A protein surface built to hold DNA is an awkward thing for another protein to grip. This site on a ComEA family DNA-binding protein from Bacillales consists of short helices and glycine-rich loops, with lysines and arginines scattered around them and only a few hydrophobic side chains. A binder has to cope with positive charge and with exposed backbone that water already solvates well.

The target sequence is: MTQNDDNNKSGHSKSLNSSSTNKVNINTASETELLKIPGVGPTKVREIIDYRQKNNTFHSIEDLKNIKGIGDKTFERIKEYVTT

The starting binder, a nanobody of 125 residues, is: QVQLQESGGGLVQAGGSLRLSCAASGRTDSIYDMGWFRKAPGKEREFVAAIDLSDGRTYYADSVKGRFAFSRDNAKNTVYLQMNSLKPEDTAVYYCVAHAYEDDGYDEDNASTYWGQGTQVTVSS

Predicted structure:
């Protein structure tokens, strides 16, 4: 993402449209970004970050089910908000 | 099961303060996190604040950090969101959320998320 450019181009474009559809990347998102996932609170955020460090990343979003408290039901609810 | 009841919303002028409350009832001993989200018309629901009930650590969205403070009263199963220096952009319905471990026997590693009904906060300029 080239930022840019100077401000007097029309480059402060309609970026509002693009950011509202992005999923949270479970391998790269910060603690605060992970907290944006509606089914995920601080306890699971720490476990997600710990999983990254111990397992060298999530290889797919289904790897979330290796985390306590994220079983099939929880995963089905949060899968639309996450990506790798 | 967990039930959440929010209160404390209302109309306030910019620069003012409100304190939101969220009382939990039911199987409250299974709750491990609580938090607040908000929804403004035409916007997606956004994270506001959360608390880890095991150690009392609090977390805030960048937009509210330094202005909002999360606290709890363990004896009453109630959490509070003190909102100071309110701005018109804080206008939203504020929802309490709780994350709790399930005991339904399906998957002992599963948890549920419970939401309150919401309380309206309106900040006039």

Residues are numbered sequentially along each chain, with no antibody numbering scheme. All structures and binding effects described here are computed, and none has been measured. A script chooses the edits, and each variant is compared with the baseline, the best design up to that point.

In the starting model, the nanobody's CDR1 loop meets the target helix that begins at Pro42. Its framework and CDR2 cover the target's Leu35, Lys36, Pro38 and Pro42, while CDR3 reaches across both glycine-rich loops, around target Gly39 and Gly69.

The first variant changes tyrosine 32 to phenylalanine and aspartate 33 to proline, both in CDR1. Predicted affinity is far lower. In the baseline, Tyr32 rests against the target's Thr43 and Lys44, and Asp33 sits against target residues Gly41 to Thr43, hydrogen bonding to both the backbone and side chain of Thr43. A carboxylate suits the start of a helix, where backbone NH groups lack partners. Proline cannot accept those bonds, a plausible cause of the loss, though the variant has no reliable docked structure to confirm it.

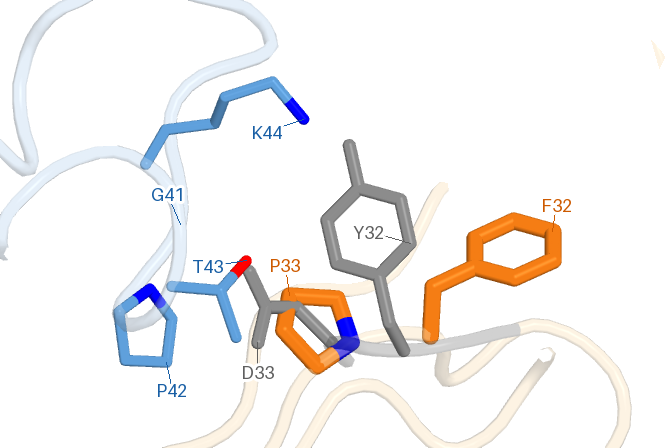
Tyrosine 32 to phenylalanine and aspartate 33 to proline beside target Gly41 to Lys44, with old side chains gray, new ones orange and target residues blue. Here and below, any dashes link polar atoms that lie close in one sampled model; the text counts only contacts that most of the models share.

Changing aspartate 33 to asparagine and CDR2's alanine 50 to glutamate is predicted to weaken binding sharply. The model cannot place this variant with confidence. Asparagine keeps the shape of Asp33 without its charge, and glutamate puts a charge where Ala50 touches the nonpolar ring of target Pro42. Either could be costly.

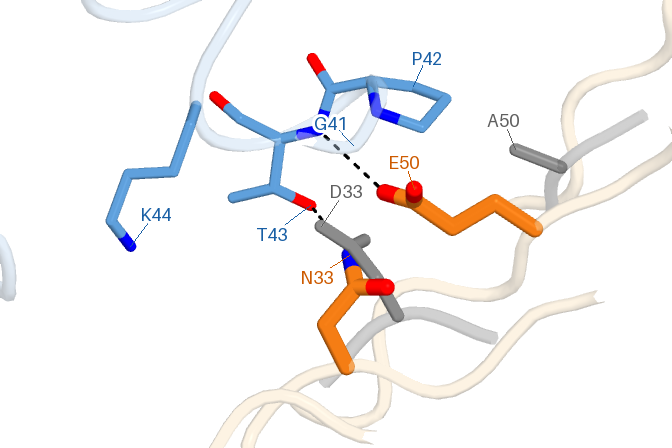
Aspartate 33 to asparagine and alanine 50 to glutamate, with target Gly41 to Lys44.

In CDR3, histidine 99 to aspartate together with threonine 113 to tyrosine is predicted to impair binding severely. His99 lies against the target's Gly39 and Val40, while Thr113 only grazes its Pro38 and Gly39. No trustworthy pose emerges. Aspartate may cover this uncharged loop poorly, or tyrosine may crowd it.

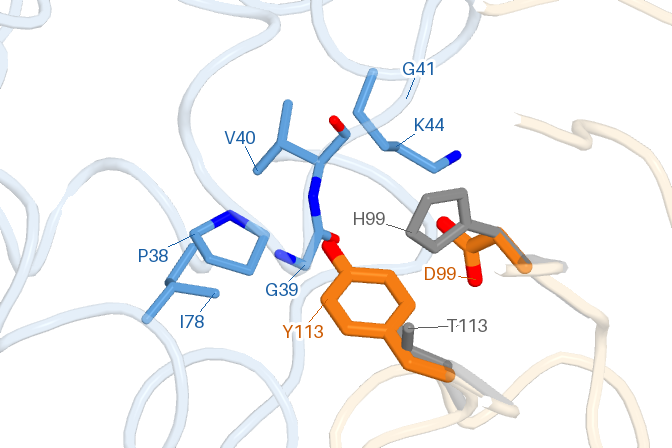
Histidine 99 to aspartate and threonine 113 to tyrosine, overlaid on the baseline pose near target Pro38 to Gly41.

With aspartate 33 to isoleucine and CDR3's glutamate 102 to valine, predicted affinity is much lower. These hydrophobic side chains can supply neither the hydrogen bonds from Asp33 to target Thr43 nor the salt bridge from Glu102 to target Lys73. The docking is uncertain, and the two losses cannot be separated.

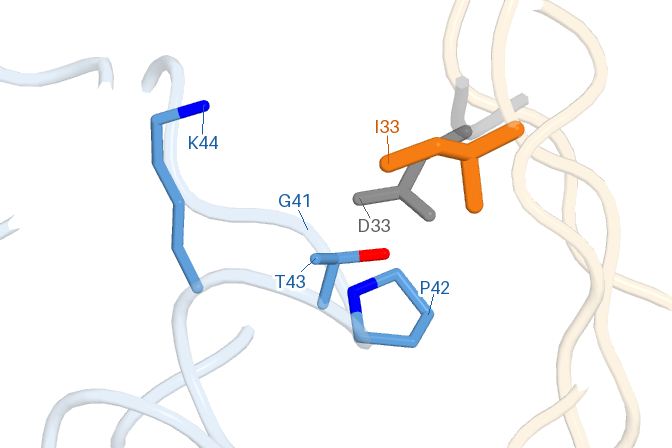
Aspartate 33 to isoleucine, with target Gly41 to Lys44.

Aspartate 33 to phenylalanine, paired with aspartate 52 to glutamine in CDR2, is predicted to weaken binding greatly. Again there is no dependable complex. An aromatic ring is a poor substitute for a carboxylate at the helix tip, and the other edit removes a negative charge that sits loosely near the target's Arg46.

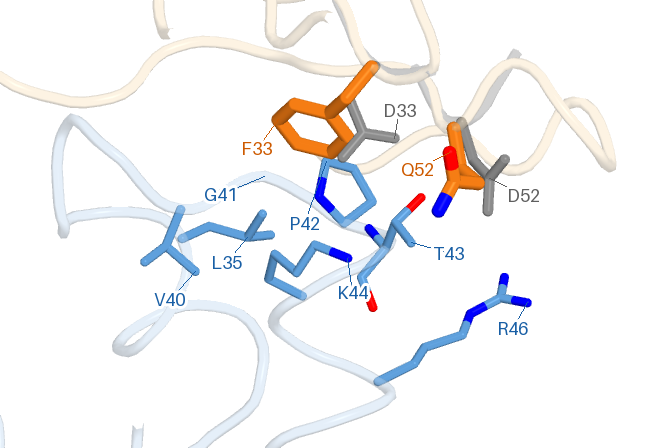
Aspartate 33 to phenylalanine and aspartate 52 to glutamine, overlaid on the baseline pose near target Pro42, Thr43 and Arg46.

The next variant changes histidine 99 to tyrosine and alanine 111 to threonine, both in CDR3. It is predicted to strengthen binding, and it becomes the baseline. The nanobody shifts somewhat, and Tyr99 extends the histidine's coverage of target Gly39 and Val40 to Gly41. Glycines leave the backbone open for a broad ring to lie against. Thr111 still touches target Gly69, as alanine did, and adds a hydroxyl that bonds to its backbone. The main chain at 111 also trades target Thr74 for Arg77 as a hydrogen bond partner. Both edits could contribute.

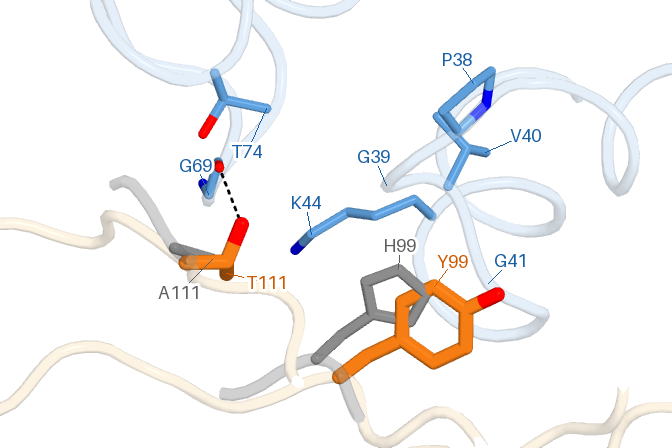
Histidine 99 to tyrosine and alanine 111 to threonine, with target Pro38 to Gly41, Gly69 and Thr74.

For aspartate 33 to tyrosine with alanine 50 to methionine, predicted affinity is far lower. Both put bulk where small residues meet target Pro42, and the first gives up the carboxylate that bonds to target Thr43. Crowding and lost bonds are reasonable guesses, but the model finds no convincing arrangement.

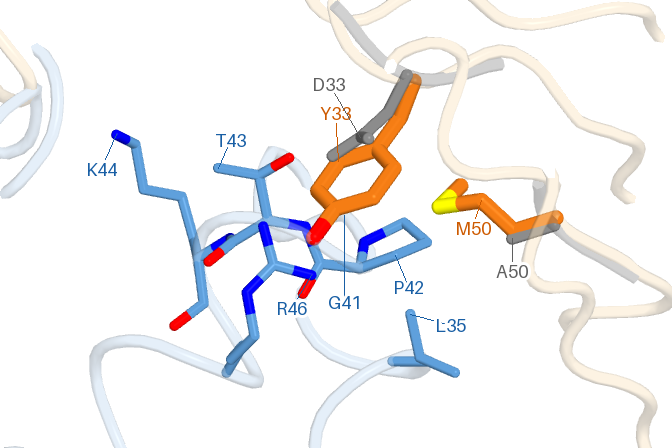
Aspartate 33 to tyrosine and alanine 50 to methionine, overlaid on the baseline pose near target Leu35, Pro42 and Thr43.

Tyrosine 99 to proline with threonine 111 to serine is predicted to impair binding. Of the target loop that tyrosine covered, Pro99 reaches only Gly41. The pose shifts, Ser111 loses the threonine's bonds to target Gly69 and Arg77, and the nanobody's Asp109 loses its backbone bond to Gly69. Removing the ring may unsettle CDR3 as a whole, though the serine's share is unknown.

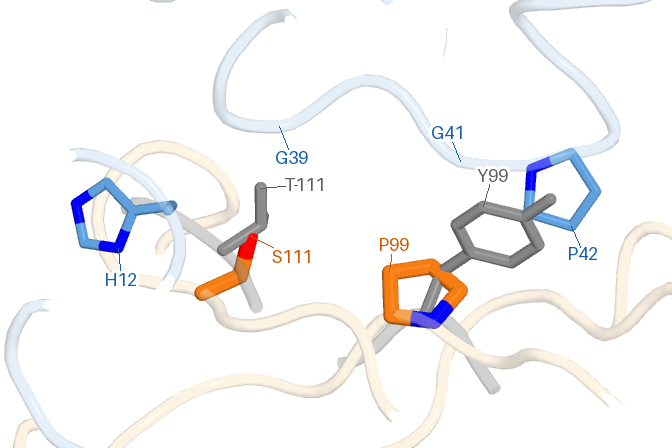
Tyrosine 99 to proline and threonine 111 to serine, with the baseline overlaid on the new pose near target His12, Gly39, Gly41 and Pro42.

Predicted affinity is also lower for tyrosine 99 to glycine with CDR3's asparagine 110 to leucine. The nanobody docks differently. Gly99 has no side chain to cover the target loop and only skims Pro42. Asn110 had lightly touched target Gly69 and Gly71, whereas leucine finds no lasting partner. Lost coverage and a more flexible CDR3 could explain the decline.

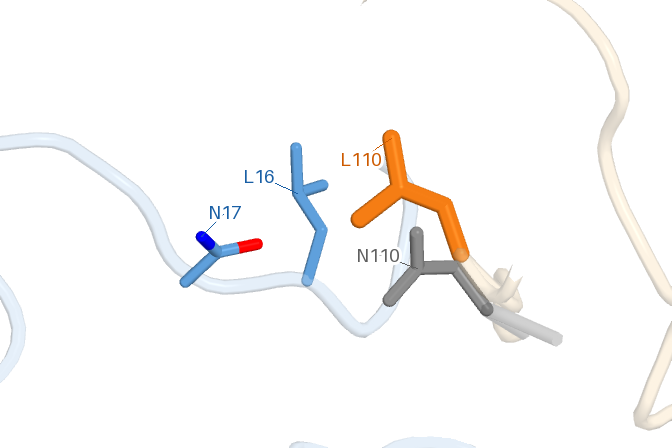
Asparagine 110 to leucine, with the baseline overlaid on the new pose near target Leu16 and Asn17.

Tyrosine 32 to serine and glutamate 102 to tryptophan leave predicted affinity about the same, so the baseline stays. Ser32 keeps only a faint contact with target Thr43, and Trp102 gives up the salt bridge to target Lys73 without replacing it. The backbone bonds from Asp109 and Thr111 to the target also go, while Asp52 settles against target Pro42. Neither the ring at 32 nor the salt bridge seems essential, perhaps because exposed charge pairs gain little over being solvated.

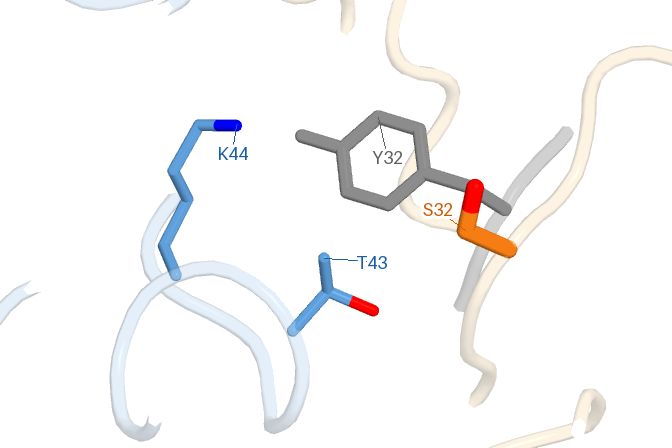
Tyrosine 32 to serine, with target Thr43 and Lys44.

Asparagine 110 to aspartate, combined with threonine 111 to serine, is predicted to improve binding, and this variant is the new baseline. Where asparagine made only glancing contact, Asp110 hydrogen bonds to the target backbone from Gly71 through Thr74 and to the Thr74 side chain. This is the start of another helix, and the carboxylate probably caps it much as a DNA phosphate would.

Ser111 bonds to the backbone of target Gly69 through both its hydroxyl and its main chain, and its backbone bond to target Arg77 moves to Thr74. The nanobody's Asp109 lets go of Gly69, while its Tyr101 gains a hydrogen bond to target Lys44. The contacts point to the aspartate as the larger contributor, but no variant tests it alone.

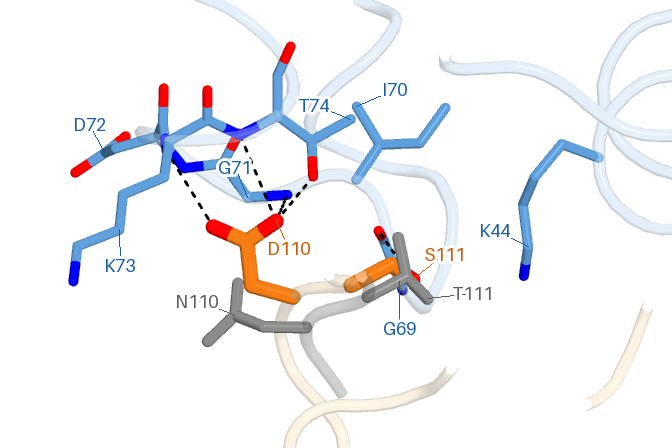
Asparagine 110 to aspartate and threonine 111 to serine, with target Lys44 and Gly69 to Thr74.

Replacing CDR2's isoleucine 51 with glutamine, along with tyrosine 99 to glutamine, is predicted to weaken binding. The pose changes, and Gln99 keeps target Gly41 but loses Gly39 and Val40, consistent with that loop preferring a ring. Position 51 is marginal to the interface before and after, so any effect there may come through the nanobody's own fold.

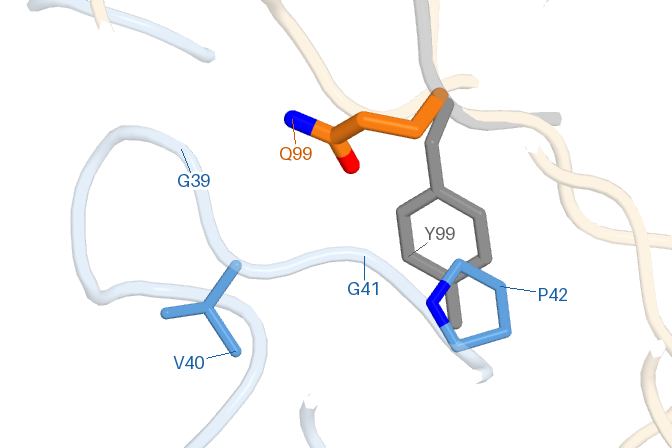
Tyrosine 99 to glutamine, with the baseline overlaid on the new pose near target Gly39 to Pro42.

When CDR3 takes glutamate 108 to glutamine and serine 111 to lysine, predicted affinity is much lower. Gln108 loses the glutamate's salt bridge with target Lys68. Lys111 loses the serine's bonds to target Gly69 and Thr74 and hovers near the target's Lys73 and Arg77. Both edits make the binder more positive against a positive surface, which probably adds to the cost of the lost bonds.

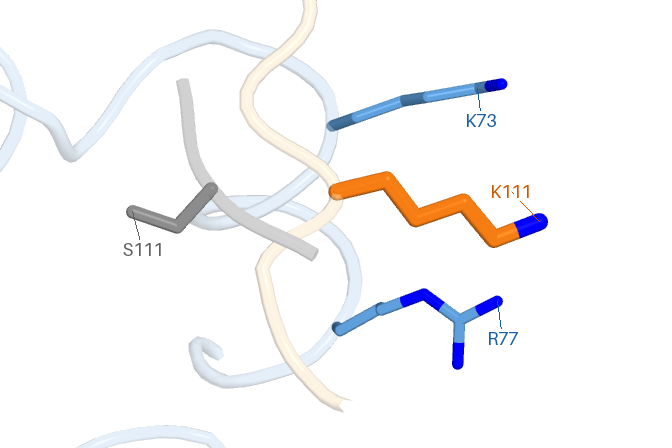
Serine 111 to lysine, with the baseline overlaid on the new pose near target Lys73 and Arg77.

Alanine 50 to valine with CDR3's tyrosine 101 to arginine makes no clear difference to predicted affinity, and neither edit is kept. Val50 retains target Pro42 and also reaches Leu35. Arg101 makes no stable contact, whereas tyrosine bonded to target Lys44 and lay against Lys68 and Gly69. Elsewhere, the nanobody's Tyr32 gains a hydrogen bond to Lys44, and its Tyr99 gains one to the backbone of target Gly39. Gains and losses may cancel.

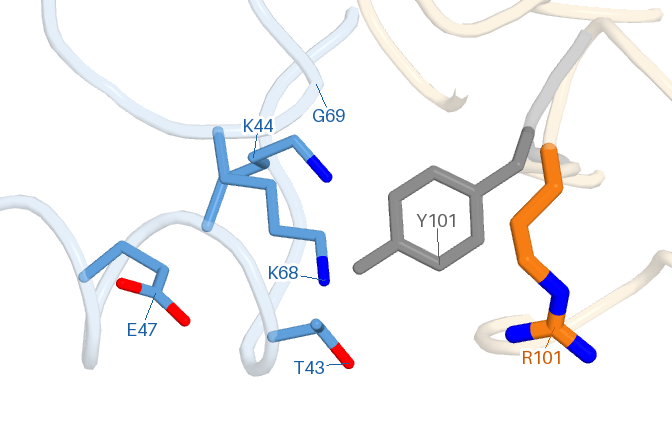
Tyrosine 101 to arginine, with target Thr43, Lys44, Glu47, Lys68 and Gly69.

Isoleucine 51 to valine with tyrosine 101 to phenylalanine is predicted to impair binding. Val51 remains peripheral. Phe101 lacks the hydroxyl for target Lys44 and loses the tyrosine's packing as well, although Asp109 picks up backbone bonds to target Gly69 and Ile70. Since the arginine variant shed the same contacts at 101 without a net penalty, they do not fully explain this result.

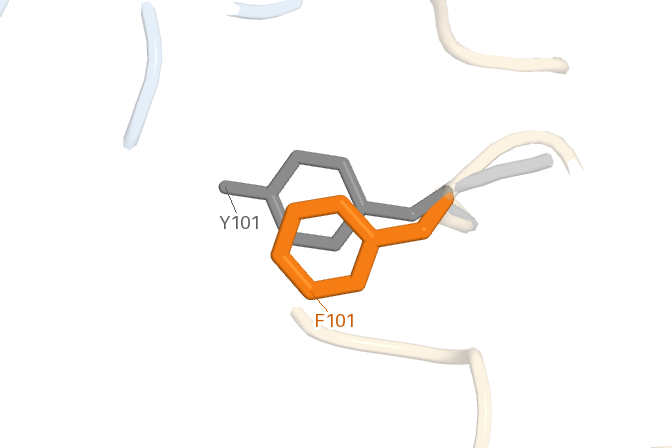
Tyrosine 101 to phenylalanine, with the baseline overlaid on the new pose and no target residue near enough to draw.

Predicted affinity is lower with isoleucine 51 to leucine and aspartate 110 to threonine. Leu51, like isoleucine, only brushes target Pro42. Thr110 loses all of the aspartate's bonds to target Gly71 through Thr74, and Tyr101 comes away from target Lys68 and Gly69. This supports the value of the helix cap, with the caveat that every variant altering Ile51 has fared worse.

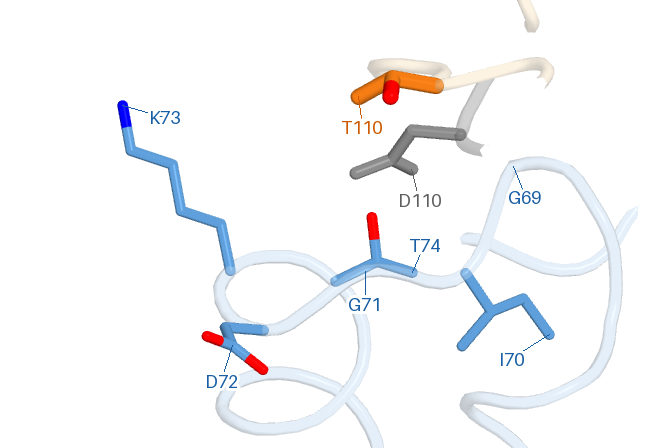
Aspartate 110 to threonine, with target Gly69 to Thr74.

Changing tyrosine 32 to glutamate and aspartate 33 to glutamate is predicted to weaken binding substantially. Yet Glu33 preserves the aspartate's contacts, including the hydrogen bonds to target Thr43. Glu32 loses the tyrosine's packing on target Thr43 and Lys44, Tyr101 loses its bond to Lys44, and the nanobody's Arg57 comes close to the like-charged target Arg46. The longer side chain at 33 may hold its bonds at the price of a poorer fit nearby, but the contacts only partly account for so large a drop.

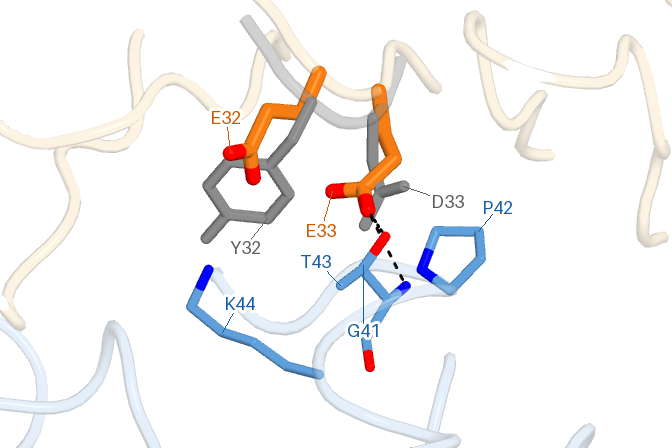
Tyrosine 32 to glutamate and aspartate 33 to glutamate, with target Gly41 to Lys44.

The best design overall carries histidine 99 to tyrosine, asparagine 110 to aspartate and alanine 111 to serine, the last by way of threonine. Its predicted affinity is far higher than that of the starting nanobody, and its interface is modelled with confidence.

Its sequence is: QVQLQESGGGLVQAGGSLRLSCAASGRTDSIYDMGWFRKAPGKEREFVAAIDLSDGRTYYADSVKGRFAFSRDNAKNTVYLQMNSLKPEDTAVYYCVAYAYEDDGYDEDDSSTYWGQGTQVTVSS

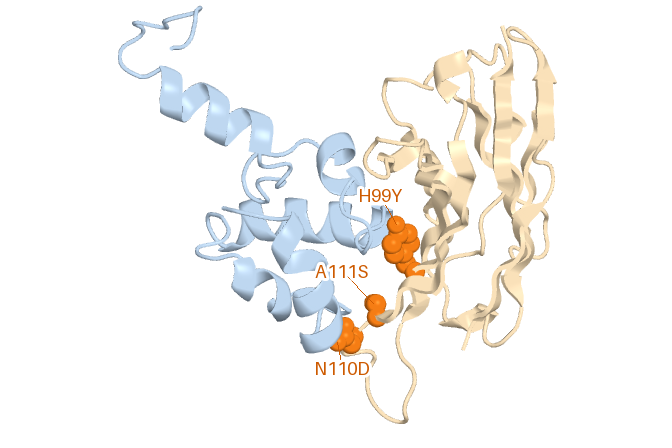
The final complex, with the target pale blue, the binder pale orange and side chains that differ from the start as orange spheres.

The predictions favor a binder that offers an aspartate to each of two helix starts: Asp33 at target Thr43, and Asp110 at target Gly71 to Thr74. Between them, they favor tyrosine at 99 to cover target Gly39 to Gly41, and a small hydroxyl side chain at 111 to bond with target Gly69. The nanobody's Phe37, Phe47, Tyr59 and a small nonpolar residue at 50 cover the target's Leu35, Lys36 and Pro42. Salt bridges from Asp52 to target Arg46 and from Glu108 to target Lys68 complete the modelled interface, while positions 32, 101 and 102 tolerate some substitutions.

Because the edits came in pairs, each preference is an inference. The predictions argue against replacing either capping aspartate, even with glutamate at 33, and against losing the ring at 99, putting a bulky or charged residue at 50, altering Ile51, or bringing positive charge near the target's Lys73 and Arg77.